Designing a minibinder against ribonuclease HII

The target is ribonuclease HII from Methanocella arvoryzae.

Target sequence: MAKKRTSTIMGIDEAGRGPVIGPLVVCGIIVEEKDLPAIEAMGLKDSKKLSAKKREEFAAALKNKYKYELSVLPPQEIDARFESEDNLNRLEVNCFAGLIRSAKPTIAYLDACDVNAERFGINIKKCLDFELEIVSAHEADSKYPIVSAASIIAKVHRDSLIREISEKMGEDVGSGYPADPVTISFLKNYYMKHKCLPDCARKSWKTSNAVIADCLQARLFQFE

Starting binder: MISSKELFDDLKEIYKEVEPTQSMELFYKNVKKYLAEKIGLYNFTDKQYDFLTLFFNYFKYGGGYSYSYSIEELYERFKKLFQ

Predicted complex (target, then binder):
Amino acid sequence: MAKKRTSTIMGIDEAGRGPVIGPLVVCGIIVEEKDLPAIEAMGLKDSKKLSAKKREEFAAALKNKYKYELSVLPPQEIDARFESEDNLNRLEVNCFAGLIRSAKPTIAYLDACDVNAERFGINIKKCLDFELEIVSAHEADSKYPIVSAASIIAKVHRDSLIREISEKMGEDVGSGYPADPVTISFLKNYYMKHKCLPDCARKSWKTSNAVIADCLQARLFQFE
Amino acid sequence: MISSKELFDDLKEIYKEVEPTQSMELFYKNVKKYLAEKIGLYNFTDKQYDFLTLFFNYFKYGGGYSYSYSIEELYERFKKLFQ
Repeated sequence: MAKKRTSTIMGIDEAGRGPVIGPLVVCGIIVEEKDLPAIEAMGLKDSKKLSAKKREEFAAALKNKYKYELSVLPPQEIDARFESEDNLNRLEVNCFAGLIRSAKPTIAYLDACDVNAERFGINIKKCLDFELEIVSAHEADSKYPIVSAASIIAKVHRDSLIREISEKMGEDVGSGYPADPVTISFLKNYYMKHKCLPDCARKSWKTSNAVIADCLQARLFQFE
Repeated sequence: MISSKELFDDLKEIYKEVEPTQSMELFYKNVKKYLAEKIGLYNFTDKQYDFLTLFFNYFKYGGGYSYSYSIEELYERFKKLFQ
């Protein structure tokens, strides 16, 4: 490209890989190299210790100043993957590659969701038809401020989508995580009433199958 | 000669050791060293990498993470991939 800039820098991270409720959210934030000192000065790597309110303030500031893109994968798309965790890993590879293809950065910093961080970067590069530098690292949101920025936007956006789900359902769905008793109670109560899981649930999750099994067992032993 | 069950149990112990850090990087480094020393396995296939990623996330998210895998099914997959 005759207009190649010195560098456009992209950071990518996801939120919501583990929950049984809600979407997987992947965020890519795109800046010019000259903007990196300003992002570093925000002190984002300590953001995991901040209140939810402070994280939202950081997310708003980042979104107001820099270009970003979100890939939001609802439970139905997650469930439509074919039957193995390989498919979930490949789903995330495809999401990361899609964001990179859209932005065409000079360099992308990735929070790896593969035990082999290098393999994660290689697999993403295989999906692309242009040259770029990829830096794939574990816990990249703690190592690279641009990835910390993506992480914050992804988490804040995912949490807002969970709040929207609770509003639509008319009750608190909890955090959406399997260990959250509010989440489990919501799923069990919904199943007992409707004889199906809600559309906001990832029906392919083991937690979802366990909820159904528990509800069916409880009905059998009640002898209504 | 170490059994598949002993290998699998040792991987669970490796996860428990790194659990406070939630570090996939530390988990992978320790598993790689362990499997090299115990069974001479220095290079992993794509399926073996995918399994180790699943293994880590399975315990990180309390076993509810992935499609319908019980701990027994996880072990049977391990056996086929790391024999």

All structures and binding outcomes here are computed predictions, not measurements.

What happens if the binder changes tyrosine 28 to phenylalanine, leucine 52 to aspartate and threonine 53 to serine?

Prediction: Computed binding drops sharply, and the starting design remains the current lead. The original residues all meet target Val115, Tyr28 and Leu52 by packing and Thr53 through a hydrogen bond to its backbone. The variant has no reliable placement. A charge beside nonpolar valine is a plausible cause, though the changes are not separated.

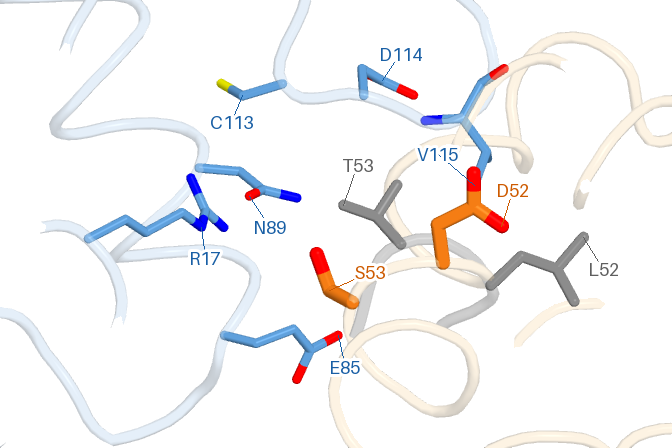
Threonine 53 to serine and leucine 52 to aspartate are overlaid on the earlier pose near target Asp114 and Val115, with old side chains gray, new ones orange and target residues blue. Here and below, any dashes link polar atoms that lie close in one sampled model; the discussion ignores those that don't recur across predictions.

What about glutamate 25 to arginine, serine 68 to tyrosine and tyrosine 69 to leucine?

Prediction: The changes are predicted to be tolerated, without benefit, and are not kept. Position 25 still rests against target His138, but its salt bridge to target Lys143 becomes a pairing of like charges. Position 68 loses its hydrogen bond to target Asn209, while position 69 stays peripheral. Neither bond appears essential.

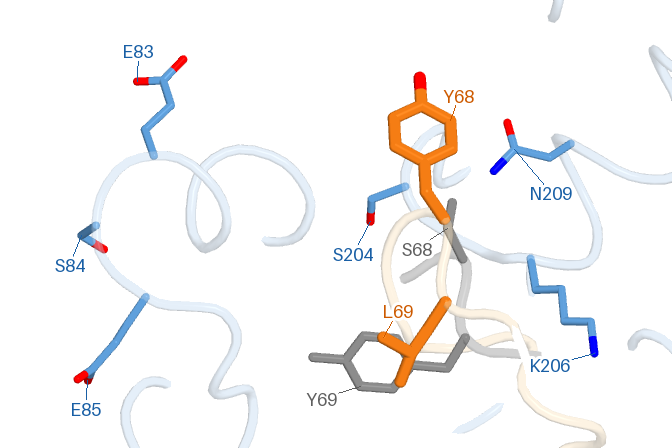
Serine 68 to tyrosine and tyrosine 69 to leucine appear with target Ser204, Lys206 and Asn209.

How does a variant with tyrosine 67 to serine, serine 68 to isoleucine and arginine 77 to leucine fare?

Prediction: Predicted affinity falls, so the current lead stands. The binder sits differently, with Ile68 against target Lys206, Ala210 and Ala213, and Leu77 against target Leu216. This packing apparently cannot replace the old arrangement, with its hydrogen bonds to target Ser204 and Asn209.

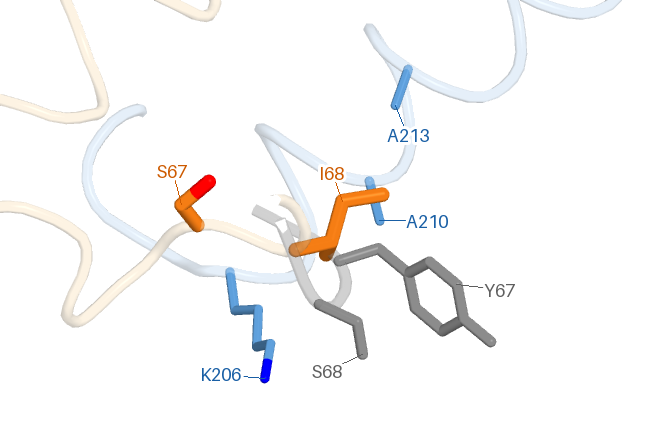
Tyrosine 67 to serine and serine 68 to isoleucine appear near target Lys206, Ala210 and Ala213, with the old binder overlaid on the new pose.

What follows from methionine 24 to proline, leucine 52 to isoleucine and serine 68 to aspartate?

Prediction: The variant is far less likely to bind, by the model, and is dropped. No dependable bound structure emerges. Binder Met24 normally nestles against target Cys113, Asp114, Val115 and His138. Proline may both remove that packing and distort the helix, although the other changes could contribute.

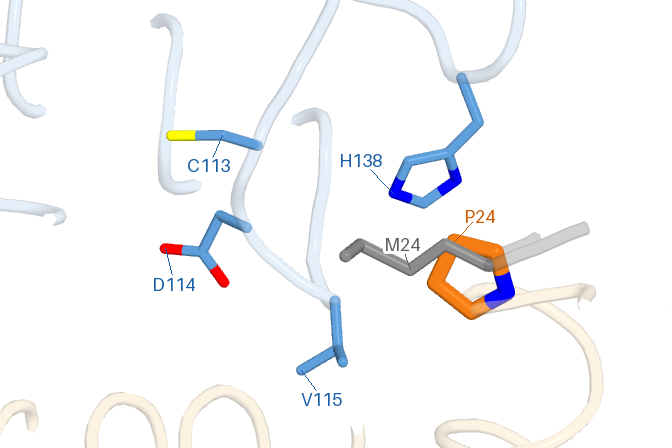
Methionine 24 to proline is shown with target Cys113, Asp114, Val115 and His138.

What does leucine 52 to histidine do alone?

Prediction: It is predicted to be severely damaging and is discarded. Leucine lies against target Val115, whereas the histidine variant cannot be placed with confidence. A polar ring probably fits this nonpolar spot poorly.

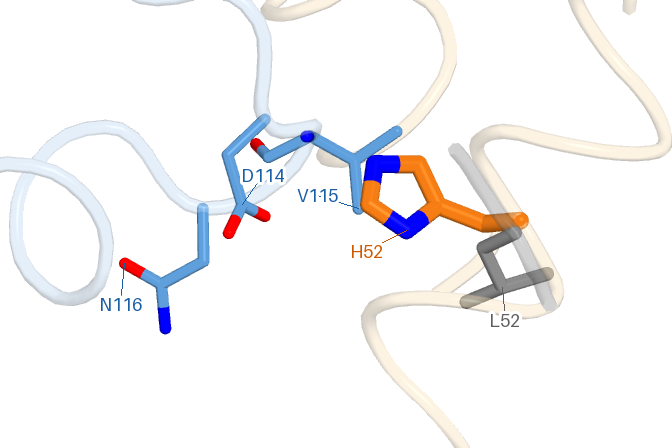
Leucine 52 to histidine is overlaid on the earlier pose beside target Asp114, Val115 and Asn116.

And serine 68 to proline?

Prediction: Computed binding goes up, making this the current lead. The side chain trades its hydrogen bond to target Asn209 for packing against target Phe82. Binder Tyr65 also takes over from Gly64 in bonding to target Thr207. Proline's nonpolar ring suits an aromatic neighbour and may steady the loop.

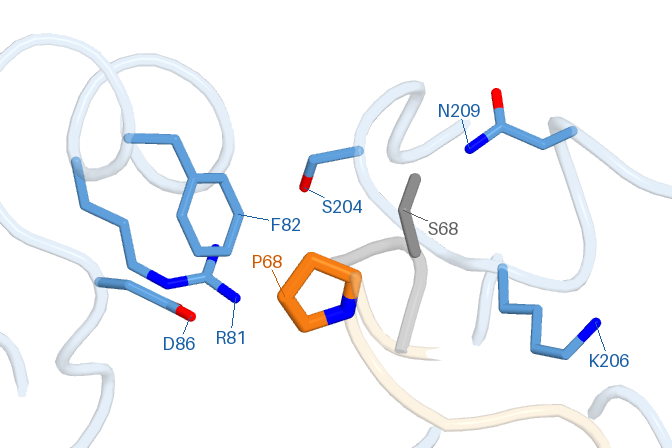
Serine 68 to proline is shown with target Phe82 and Asn209.

What is the effect of glutamate 25 to tyrosine?

Prediction: The variant is predicted to bind more weakly and is set aside. Contact with target His138 survives, but the salt bridge to target Lys143 goes. Since the arginine variant tolerated that loss, the cause may lie in the binder's loop, which gives up contacts with target Arg17, Leu88 and Thr207.

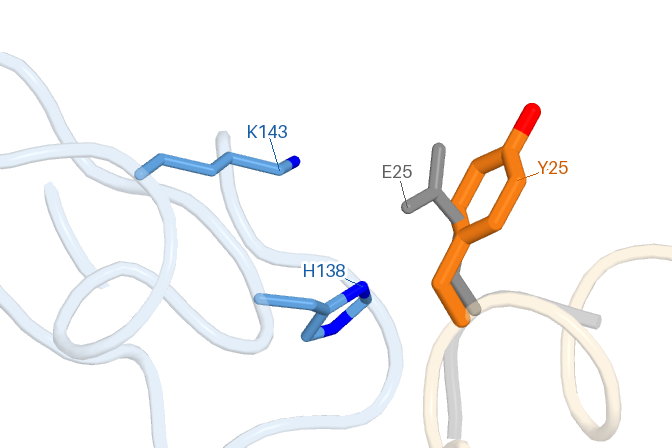
Glutamate 25 to tyrosine appears beside target His138 and Lys143.

How about tyrosine 69 to phenylalanine?

Prediction: Computed binding is about level, and Tyr69 stays. Removing the hydroxyl removes a hydrogen bond to target Asp86. Either that bond matters little, or new contacts from binder Ser66 to target Gly18 and Trp205 compensate.

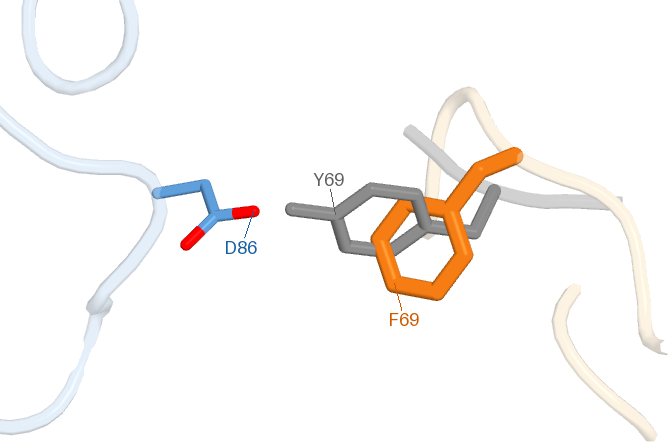
Tyrosine 69 to phenylalanine appears beside target Asp86.

What comes of tyrosine 49 to tryptophan, glycine 64 to serine and serine 66 to glutamate?

Prediction: Predicted affinity rises, and all three enter the current lead. Trp49 gives up a hydrogen bond to target Asn116 but extends its packing to target Val115. Position 66, previously marginal, now forms a salt bridge with target Arg17, bonds through its backbone to target Arg81, and lies against target Leu88 and Trp205. Ser64 only grazes the target. The larger ring and the charge pair look helpful, but neither is tested alone.

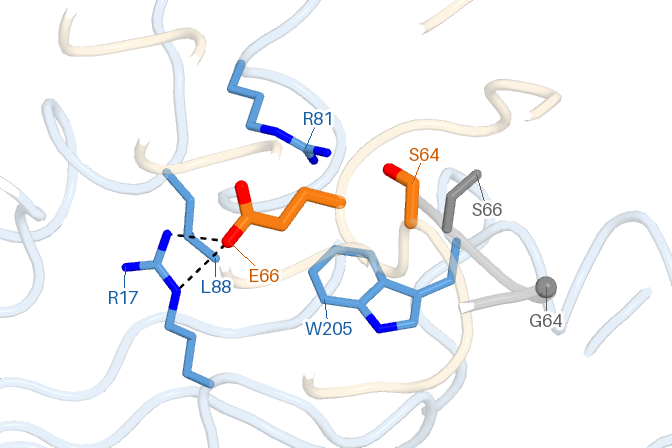
Serine 66 to glutamate and glycine 64 to serine appear near target Arg17, Arg81, Leu88 and Trp205, with the old binder overlaid on the new pose.

What happens on changing aspartate 46 to phenylalanine?

Prediction: Predicted affinity falls steeply, so Asp46 stays. The backbone hydrogen bond to target Arg119 persists, but ring packing replaces the salt bridge to that arginine, apparently a poor exchange.

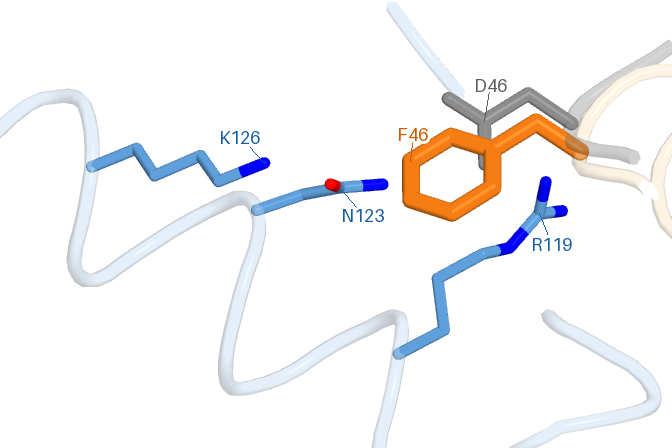
Aspartate 46 to phenylalanine is shown with target Arg119, Asn123 and Lys126.

And aspartate 46 to asparagine?

Prediction: Computed binding goes down, and the current lead holds. Asparagine keeps roughly the same shape and the backbone bond, yet cannot form the salt bridge with target Arg119. Both replacements therefore point to the value of negative charge here.

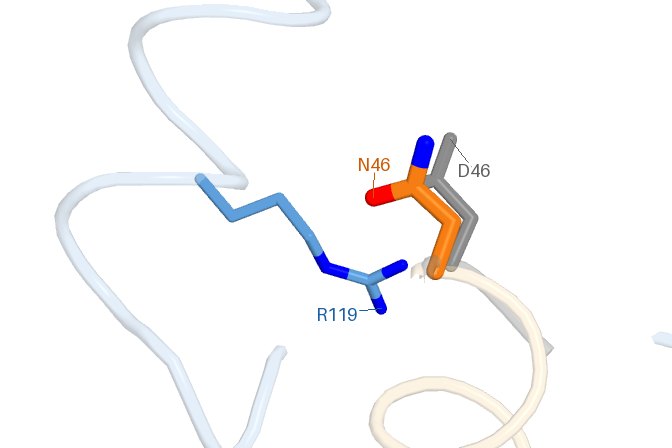
Aspartate 46 to asparagine is shown with target Arg119.

How do glutamate 25 to serine, tryptophan 49 to aspartate and asparagine 57 to tryptophan fare together?

Prediction: The combination is predicted to be damaging and is not kept. Ser25 exchanges the bridge to target Lys143 for a hydrogen bond to target Glu139. Trp57 reaches target Arg17 and Cys113, where asparagine made little contact. Asp49 hydrogen-bonds to target Asn116 but no longer covers target Val115, a loss that may outweigh the gains.

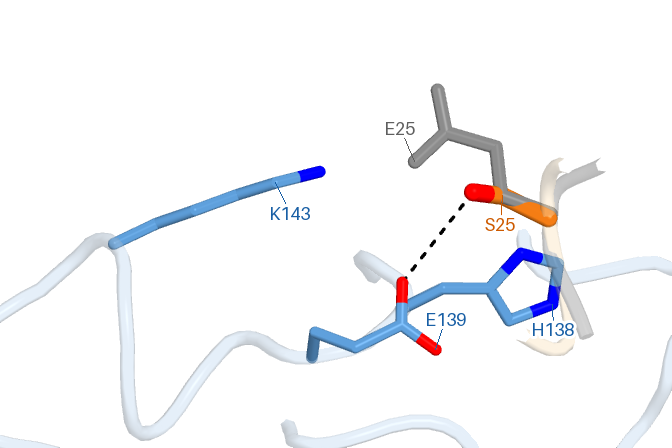
Glutamate 25 to serine appears with target His138, Glu139 and Lys143.

What if tryptophan 49 to aspartate and asparagine 57 to tryptophan come with tyrosine 65 to glycine?

Prediction: This variant is less likely to bind, by the model, and is dropped. Asp49 and Trp57 behave as before. Gly65 forfeits packing against target Pro178 and Trp205 but bonds backbone to backbone with target Lys206. Of the changes these two variants share, Asp49 is the likelier culprit because it loses packing.

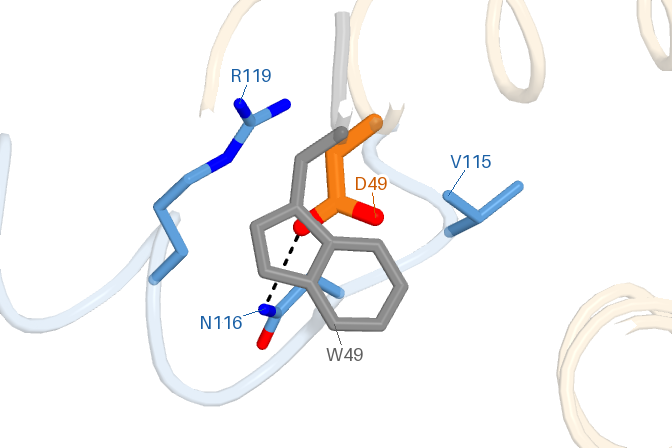
Tryptophan 49 to aspartate appears with target Val115, Asn116 and Arg119.

What results from tyrosine 65 to tryptophan, glutamate 66 to glutamine and tyrosine 67 to phenylalanine?

Prediction: Predicted affinity falls, leaving the current lead in place. Neutral Gln66 lacks the salt bridge to target Arg17, position 65 loses its hold on target Trp205, and position 67 leaves target Phe82. Any of these could matter.

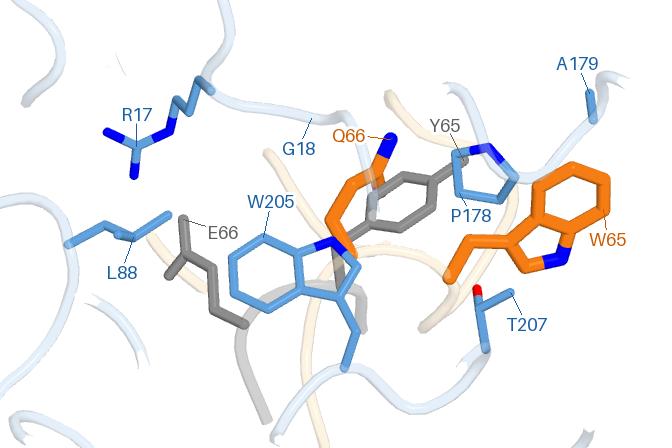
Tyrosine 65 to tryptophan and glutamate 66 to glutamine appear with target Arg17, Pro178 and Trp205.

What about combining glutamate 25 to serine, asparagine 57 to tryptophan and tyrosine 65 to glycine?

Prediction: The variant is predicted to bind more tightly and becomes the current lead. Ser25 retains contact with target His138. Trp57 lies against target Arg17 and Cys113, hydrogen-bonding to the latter's backbone. With the Tyr65 ring gone, Gly65 and Ser64 pair with the backbones of target Lys206 and Thr207. Each change appeared earlier in a variant with Asp49, which suggests that replacing Trp49 caused those setbacks, though no single change can claim this gain.

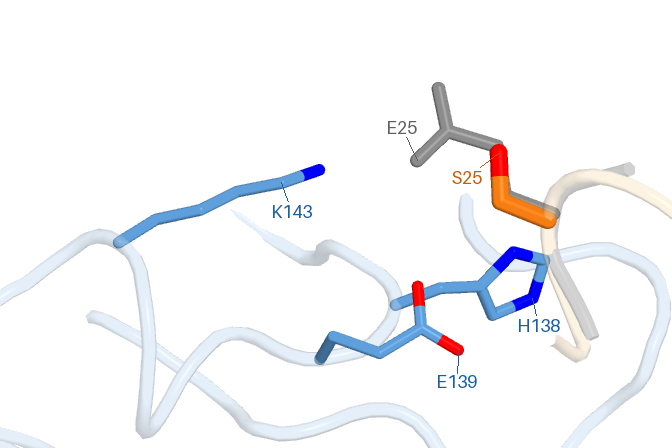
Glutamate 25 to serine is shown beside target His138, Glu139 and Lys143.

This last variant is the best overall, with computed binding far above that of the start: MISSKELFDDLKEIYKEVEPTQSMSLFYKNVKKYLAEKIGLYNFTDKQWDFLTLFFWYFKYGGSGEYPYSIEELYERFKKLFQ

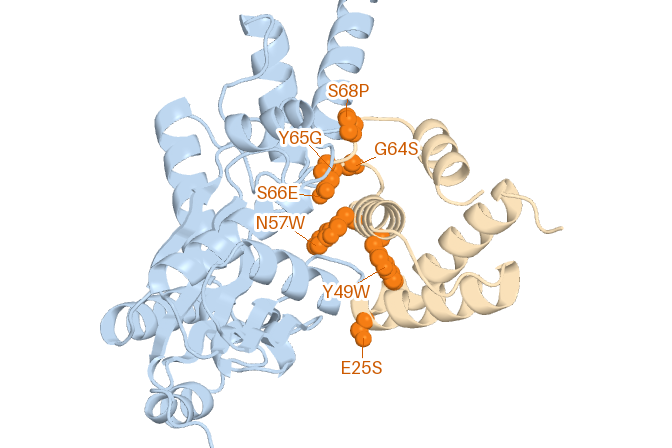
The final complex shows the target in pale blue and the binder in pale orange, with side chains that differ from the start as orange spheres.

The predictions favor nonpolar and aromatic cover around target Val115, supplied by binder Met24, Phe27, Tyr28, Trp49 and Phe56, with Thr53 bonding to the target backbone and Trp57 against nearby target Cys113. They also favor acidic side chains facing arginines: binder Asp46 and Asp50 at target Arg119, and binder Glu66 at target Arg17, with the clearest evidence for Asp46. In the binder's loop, they favor proline at 68 against target Phe82 and accommodate small residues at 64 and 65 that bond through the backbone.

They argue against removing the charge at binder position 46, or placing histidine at 52 or tyrosine at 25. Less certainly, because these came with other changes, they disfavor aspartate at 49 or 52, proline at 24 and glutamine at 66.